A binder for this site on a toxin from Gammaproteobacteria faces a problem of mixed chemistry. Phenylalanine, isoleucine and proline side chains offer surface to bury, but they lie among histidines and charged residues that need polar partners or access to water.

Target sequence: MRFNVSREALEDLRAIGRYTQKIWGAAQRRKYLNGLDERFRFLATNPLISPLRAEFSPPVRIHHHDSHLIVYLVEDTHITIIRVLHGSMDIEAHLDN

Starting binder, a 66-residue minibinder: MLEGLSKKEKIRELSKRGNRLFDMFMAVSRRAEREGATKASKRMKAKYLRLMKENYAVIDRVFKER

In silico complex, binder last:
């Protein structure tokens, strides 16, 4: 199974890339983004690893990776990465429902 | 043990555990890719996947705590 990245998730990744490059330089940016790509591939091959969060509309799955949350949908032939959100602040926002 | 930790602290510790399990899974997977899968490497991958699934289920339950 393969993965797609939504427009919103691409924007999230660009922001992560700018931030990591500014703070830690190009080598660490590349390493971190490669780590995310590796995790996306893992999720595509193990799509049910994280529980379905039915309280959201549409229901999504949320997977913790380092300091980020990967929000994704499982579709017929692929997964779609819909957001890549920063850590603990975003978890509490999801609990408002 | 997670007893005595706040919700935020529990989620942080479980996320760290999830990352360690992922690293272990990936190490086995990369070695198997280089050297060929064995019954042992398949069992280890299945073990880490099970532990990871148990772990993210716990994170979900902690989200629902008051």
């Amino acid at each position: 199974m393969r993965f797609n990245v939504s427009r919103e998730a691409l924007e999230d990744l660009r922001a992560i890339g700018r931030y990591t490059q500014k703070i830690w330089g190009a080598a660490q940016r590349r390493k971190y983004l490669n780590g995310l790509d590796e995790r996306f591939r893992f999720l595509a091959t193990n799509p049910l690893i994280s529980p379905l969060r039915a309280e959201f509309s549409p229901p999504v799955r949320i997977h913790h990776h380092d300091s980020h949350l990967i929000v994704y949908l499982v579709e017929d032939t692929h997964i779609t990465i819909i957001r890549v959100l920063h850590g603990s602040m975003d978890i509490e926002a999801h609990l408002d429902n | 043990m997670l007893e005595g930790l706040s919700k935020k602290e529990k989620i942080r510790e479980l996320s760290k555990r999830g990352n360690r399990l992922f690293d272990m899974f990936m190490a086995v997977s990369r070695r198997a890719e280089r050297e060929g899968a064995t019954k042992a490497s398949k069992r280890m991958k299945a073990k880490y996947l099970r532990l990871m699934k148990e772990n993210y289920a716990v994170i979900d339950r902690v989200f629902k705590e008051r």

The structures and all gains or losses in binding described here were computed, and none was checked by experiment. Each round tested a mutation against the baseline, the best design up to that point.

## Round 1: S15N

By the model, S15N made the binder less likely to bind. Ser15, in the binder's first helix, rested against target His64, and asparagine added a hydrogen bond to it. However, binder Ile59 lost its contact with His64 and binder Asp60 lost its salt bridge to target Arg53, losses that may have outweighed the gains.

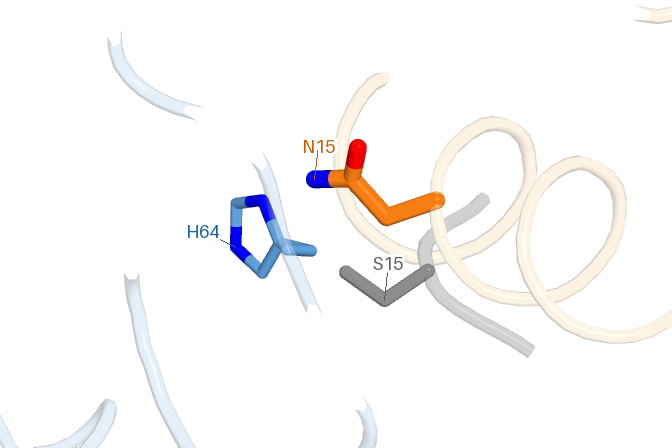
S15N beside target His64, with the old side chain in gray, the new one in orange and target residues in blue. In every panel, a dashed line is a polar contact in that particular model; the discussion ignores those that don't recur across predictions.

## Round 2: K7F

K7F lowered the predicted likelihood of binding. Neither side chain at this first-helix position touched the target steadily, so any effect was probably indirect. Binder Tyr56 gained contact with target Ser50 and Pro51, but the salt bridge to target Arg53 disappeared, as did binder Phe63's contact with target Ile91.

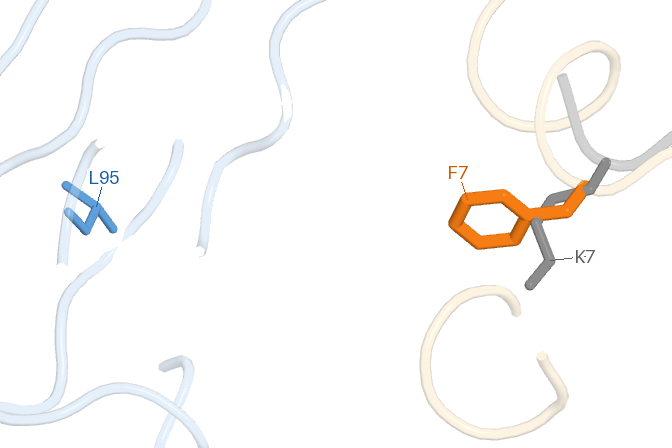
K7F, shown with target Leu95.

## Round 3: D60E

With D60E, the model rated binding far less likely. Asp60, in the binder's second helix, lay against target Pro51 and paired with Arg53. Glutamate kept the proline contact but lost the salt bridge. Its extra methylene apparently misplaced the charge, showing how much even a conservative mutation can alter.

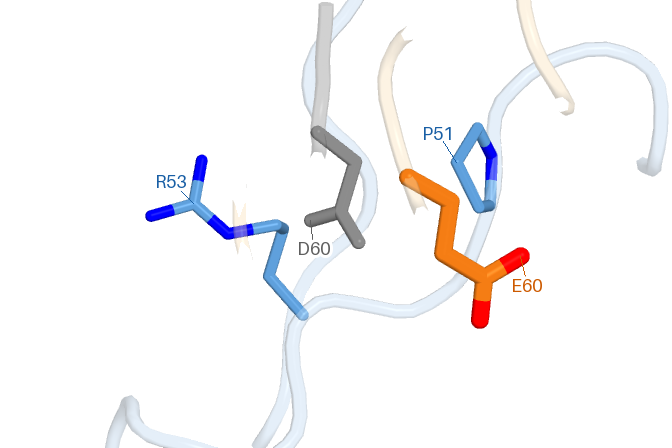
D60E with target Pro51 and Arg53.

## Round 4: F22L

F22L was far less likely to bind, by the model. The ring of binder Phe22, in the first helix, had lain against target Arg39 and Phe42. With leucine, the binder could not be placed reliably, suggesting that hydrophobicity alone could not replace a broad, flat ring.

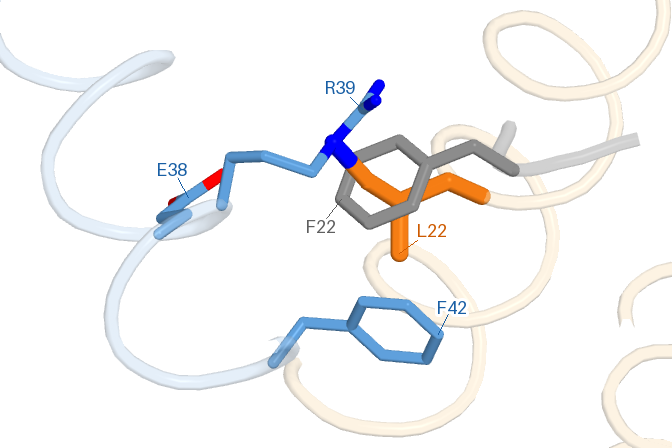
F22L near target Glu38, Arg39 and Phe42.

## Round 5: F22E

Predicted binding also became far less likely with F22E. Glutamate might in principle pair with target Arg39, but no dependable binding arrangement emerged. Removing the ring and putting a charge beside target Phe42 was a plausible cause.

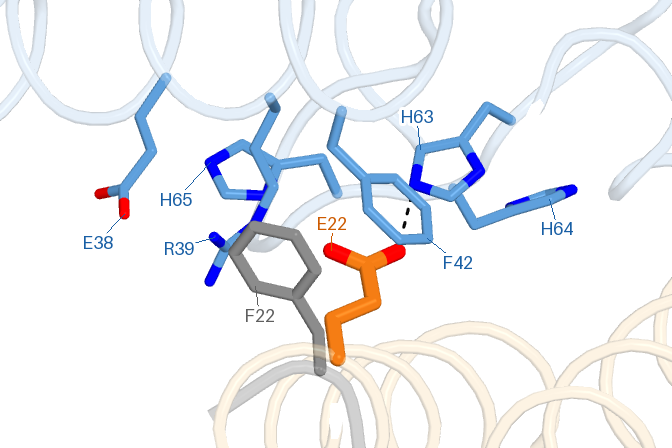
F22E with target Glu38, Arg39, Phe42 and His63 to His65.

## Round 6: F25K

F25K left the design far less likely to bind in the model. Binder Phe25, a helical turn beyond Phe22, also touched target Phe42. With lysine, the binder's placement became uncertain, probably because a flexible, charged chain made a poor cover for that nonpolar ring.

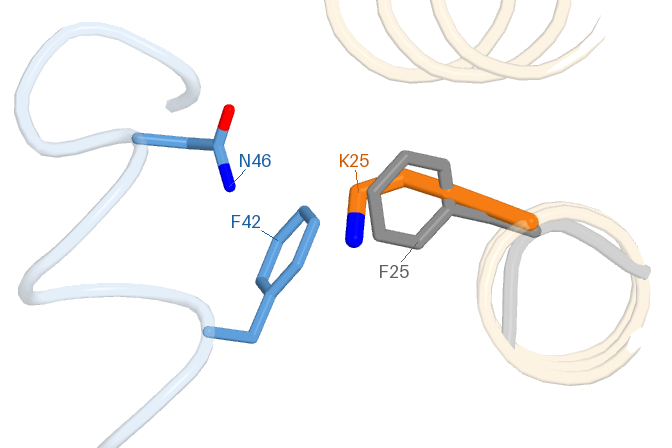
F25K, laid onto the earlier design's pose, beside target Phe42 and Asn46.

## Round 7: F22Y

The model judged F22Y more likely to bind, and it became the baseline. Tyrosine preserved the contacts with target Arg39 and Phe42, consistent with a need for the aromatic ring that leucine and glutamate lacked. Its hydroxyl may have suited the polar surroundings, although no new hydrogen bond appeared to explain the gain.

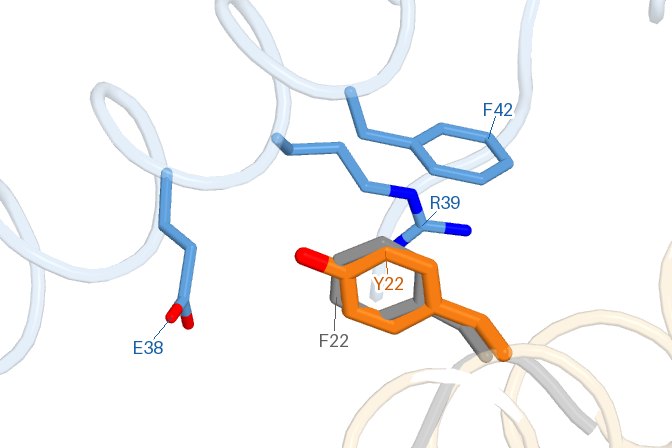
F22Y with target Glu38, Arg39 and Phe42.

## Round 8: V58L

V58L raised the predicted likelihood of binding and was carried forward with F22Y. Neither valine nor leucine at this second-helix position made steady contact with the target. Leucine generally favors helices more than β-branched valine does, so it may have steadied the binder's own fold.

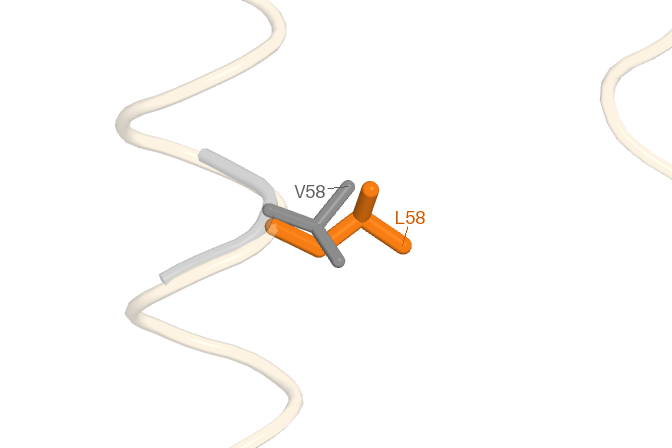
V58L, with no target residue close enough to be drawn.

## Round 9: F25Y

F25Y was about as likely to bind as the baseline, by the model, and was not kept. Tyrosine met target Phe42 just as phenylalanine had. Together with the lysine result, this suggested that the ring mattered here and the hydroxyl added little.

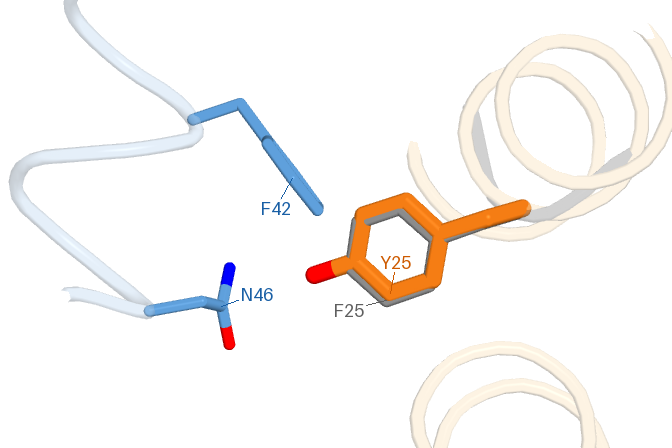
F25Y beside target Phe42 and Asn46.

## Round 10: Y56T

Binding was predicted to be far less likely after Y56T. In the baseline, Tyr56 reached from the binder's second helix to target Ile49 and His63. Threonine formed a hydrogen bond to the Ile49 backbone but gave up that packing, and the bond evidently could not make up for the missing ring.

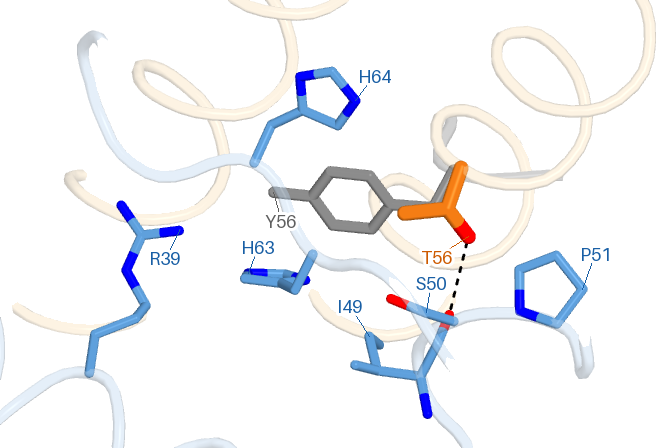
Y56T among target Arg39, Ile49, Ser50, Pro51, His63 and His64.

## Round 11: S15Q

S15Q made binding less likely, according to the model. Like asparagine earlier, glutamine hydrogen-bonded to target His64 while binder Ile59 lost contact with it. The larger amide may have disturbed the fit around that histidine.

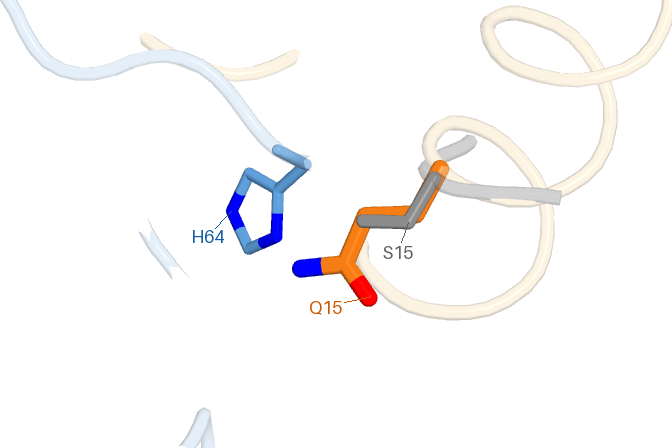
S15Q beside target His64.

## Round 12: L49F

The computed likelihood of binding fell with L49F. Leu49, in the binder's second helix, had touched target Phe42, whereas phenylalanine met target Asn46 and Ile49 instead. The bulkier side chain seemed unable to occupy leucine's place against the ring.

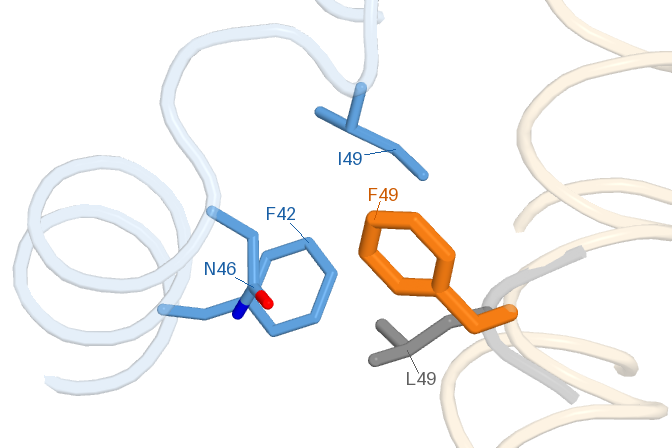
L49F with target Phe42, Asn46 and Ile49.

## Round 13: I59Y

By the model, the I59Y variant was less likely to bind. Ile59, in the binder's second helix, had fitted against target His64, but tyrosine only grazed His64 and Leu69. The compact, branched side chain probably matched this space better.

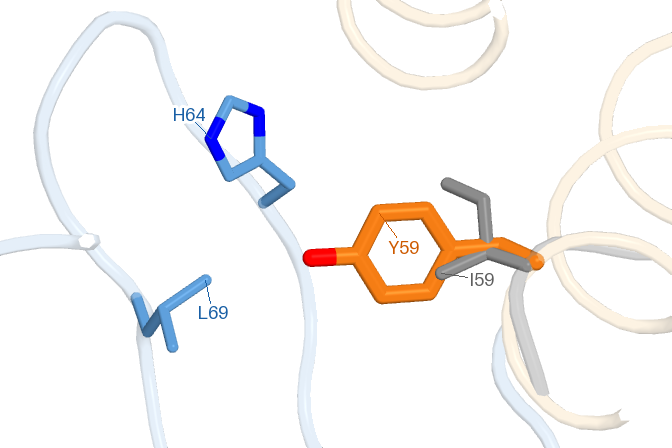
I59Y near target His64 and Leu69.

## Round 14: N19D

N19D made the design more likely to bind in the model and joined F22Y and V58L in the baseline. Asn19, in the binder's first helix, had hydrogen-bonded to target Arg39. Aspartate, nearly identical in shape, formed a salt bridge there and a hydrogen bond to the backbone of target Asp66. These apparently outweighed any repulsion from Asp66's own negative charge.

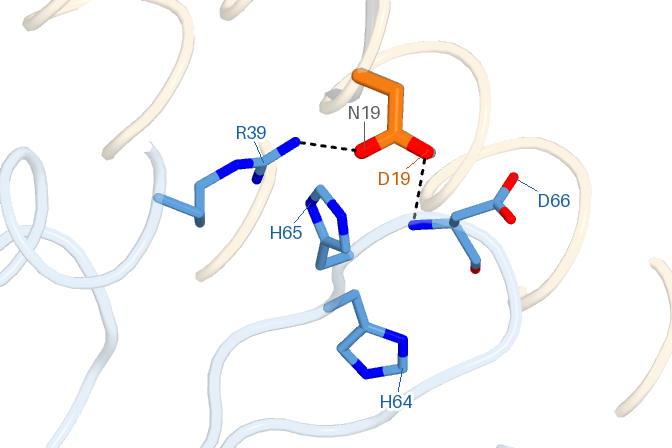
N19D with target Arg39, His64, His65 and Asp66.

## Round 15: F63N

F63N left the predicted likelihood of binding essentially unchanged and was not adopted. Phe63, late in the binder's second helix, lay against target Arg53, which asparagine only brushed. Binder Lys64 also no longer sat near that like-charged arginine. Either the two effects offset each other or neither mattered much.

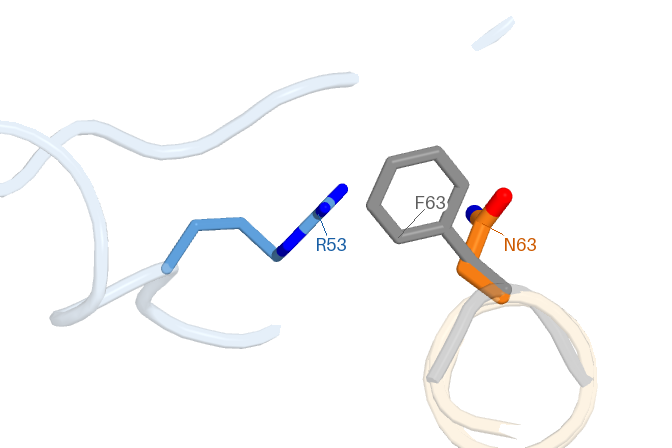
F63N beside target Arg53.

## Round 16: S15Q

On the baseline containing Asp19, S15Q was again less likely to bind, by the model. Glutamine hydrogen-bonded to target His64, and binder Tyr56 gained contact with His64 and its backbone while leaving target Ile49. Binder Ile59 kept its contact this time, so its loss could not be the whole explanation at position 15. In each case, a larger side chain seemed to rearrange the neighboring packing.

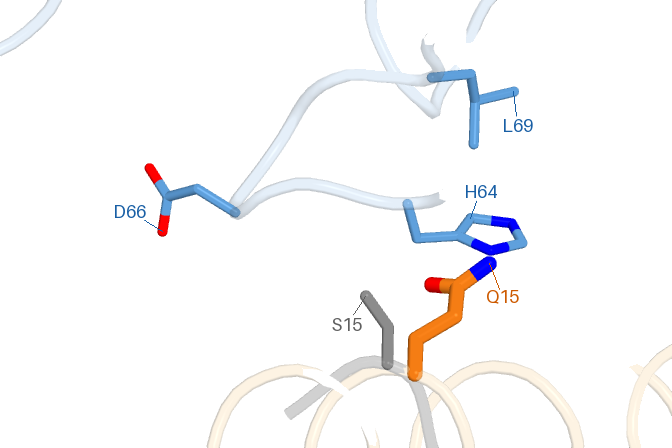
S15Q with target His64, Asp66 and Leu69.

## Round 17: D19G

The model found binding far less likely with D19G. Glycine lost the salt bridge to target Arg39 and the hydrogen bond to the Asp66 backbone, and binder Ser15 came away from target His64. Glycine also tends to destabilize helices, which may have compounded the loss of this polar anchor.

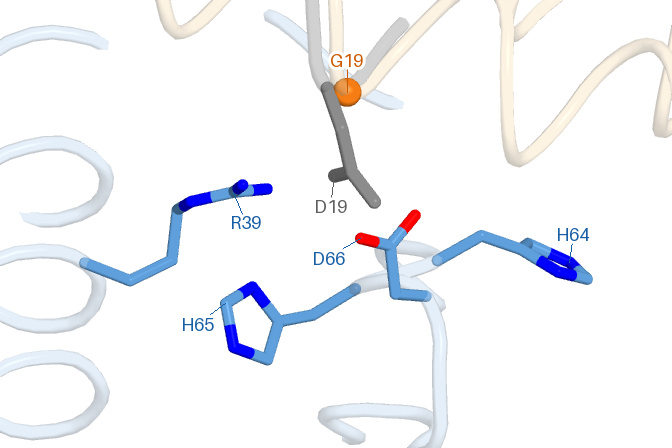
D19G with target Arg39, His64, His65 and Asp66.

## Round 18: F63Y

With F63Y, predicted binding was about as likely as before, so the baseline stood. Tyrosine kept the contact with target Arg53 and also reached His64 and Ile91, while binder Lys64 no longer lay near Arg53. Since neither reducing contact with asparagine nor extending it with tyrosine mattered much, position 63 appeared tolerant.

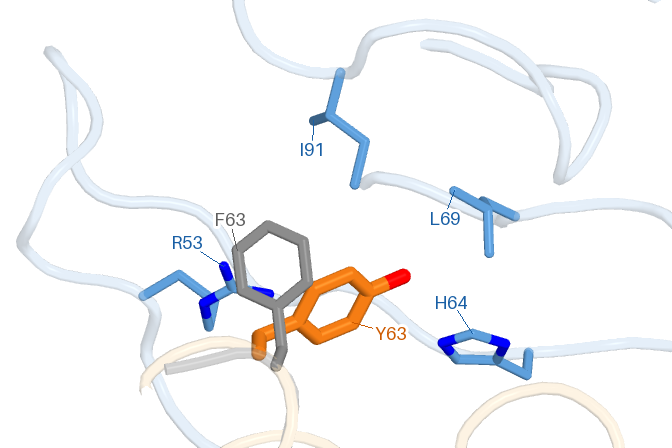
F63Y with target Arg53, His64, Leu69 and Ile91.

## What the predictions favor

The best design carried F22Y+V58L+N19D. By the model, it was far more likely to bind than the starting binder, and its interface was predicted with confidence.

Final binder: MLEGLSKKEKIRELSKRGDRLYDMFMAVSRRAEREGATKASKRMKAKYLRLMKENYALIDRVFKER

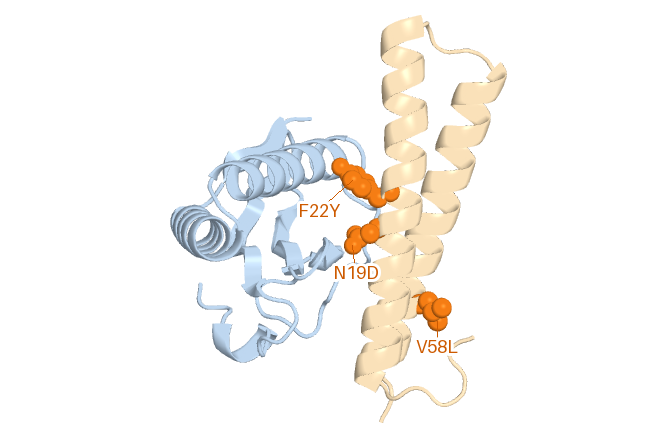
The whole final complex, with the target in pale blue, the binder in pale orange and the side chains that differ from the start as orange spheres.

The predictions favor a nonpolar cluster around target Phe42: aromatic rings at binder positions 22 and 25, preferably tyrosine at 22, with leucine at 49. Binder Tyr56 extends this surface to target Ile49 and His63, while target His64 is best met by the compact Ser15 and Ile59. Away from the interface, leucine is preferred to valine at binder position 58, and position 63 at the edge allows some variety.

On either side, the predictions favor short acidic side chains, with binder Asp19 facing target Arg39 and binder Asp60 facing target Arg53. Binder Met26 and Arg30 against target Glu38, and binder Met52 against target Phe42 and Ile49, persisted in the interface but were never varied.

The changes to avoid, by the model, are removing the rings at binder positions 22, 25 or 56, enlarging the side chains at 15, 49, 59 or 60, and introducing glycine at 19 or phenylalanine at 7. An added hydrogen bond is unlikely to help if it disturbs the packing around it.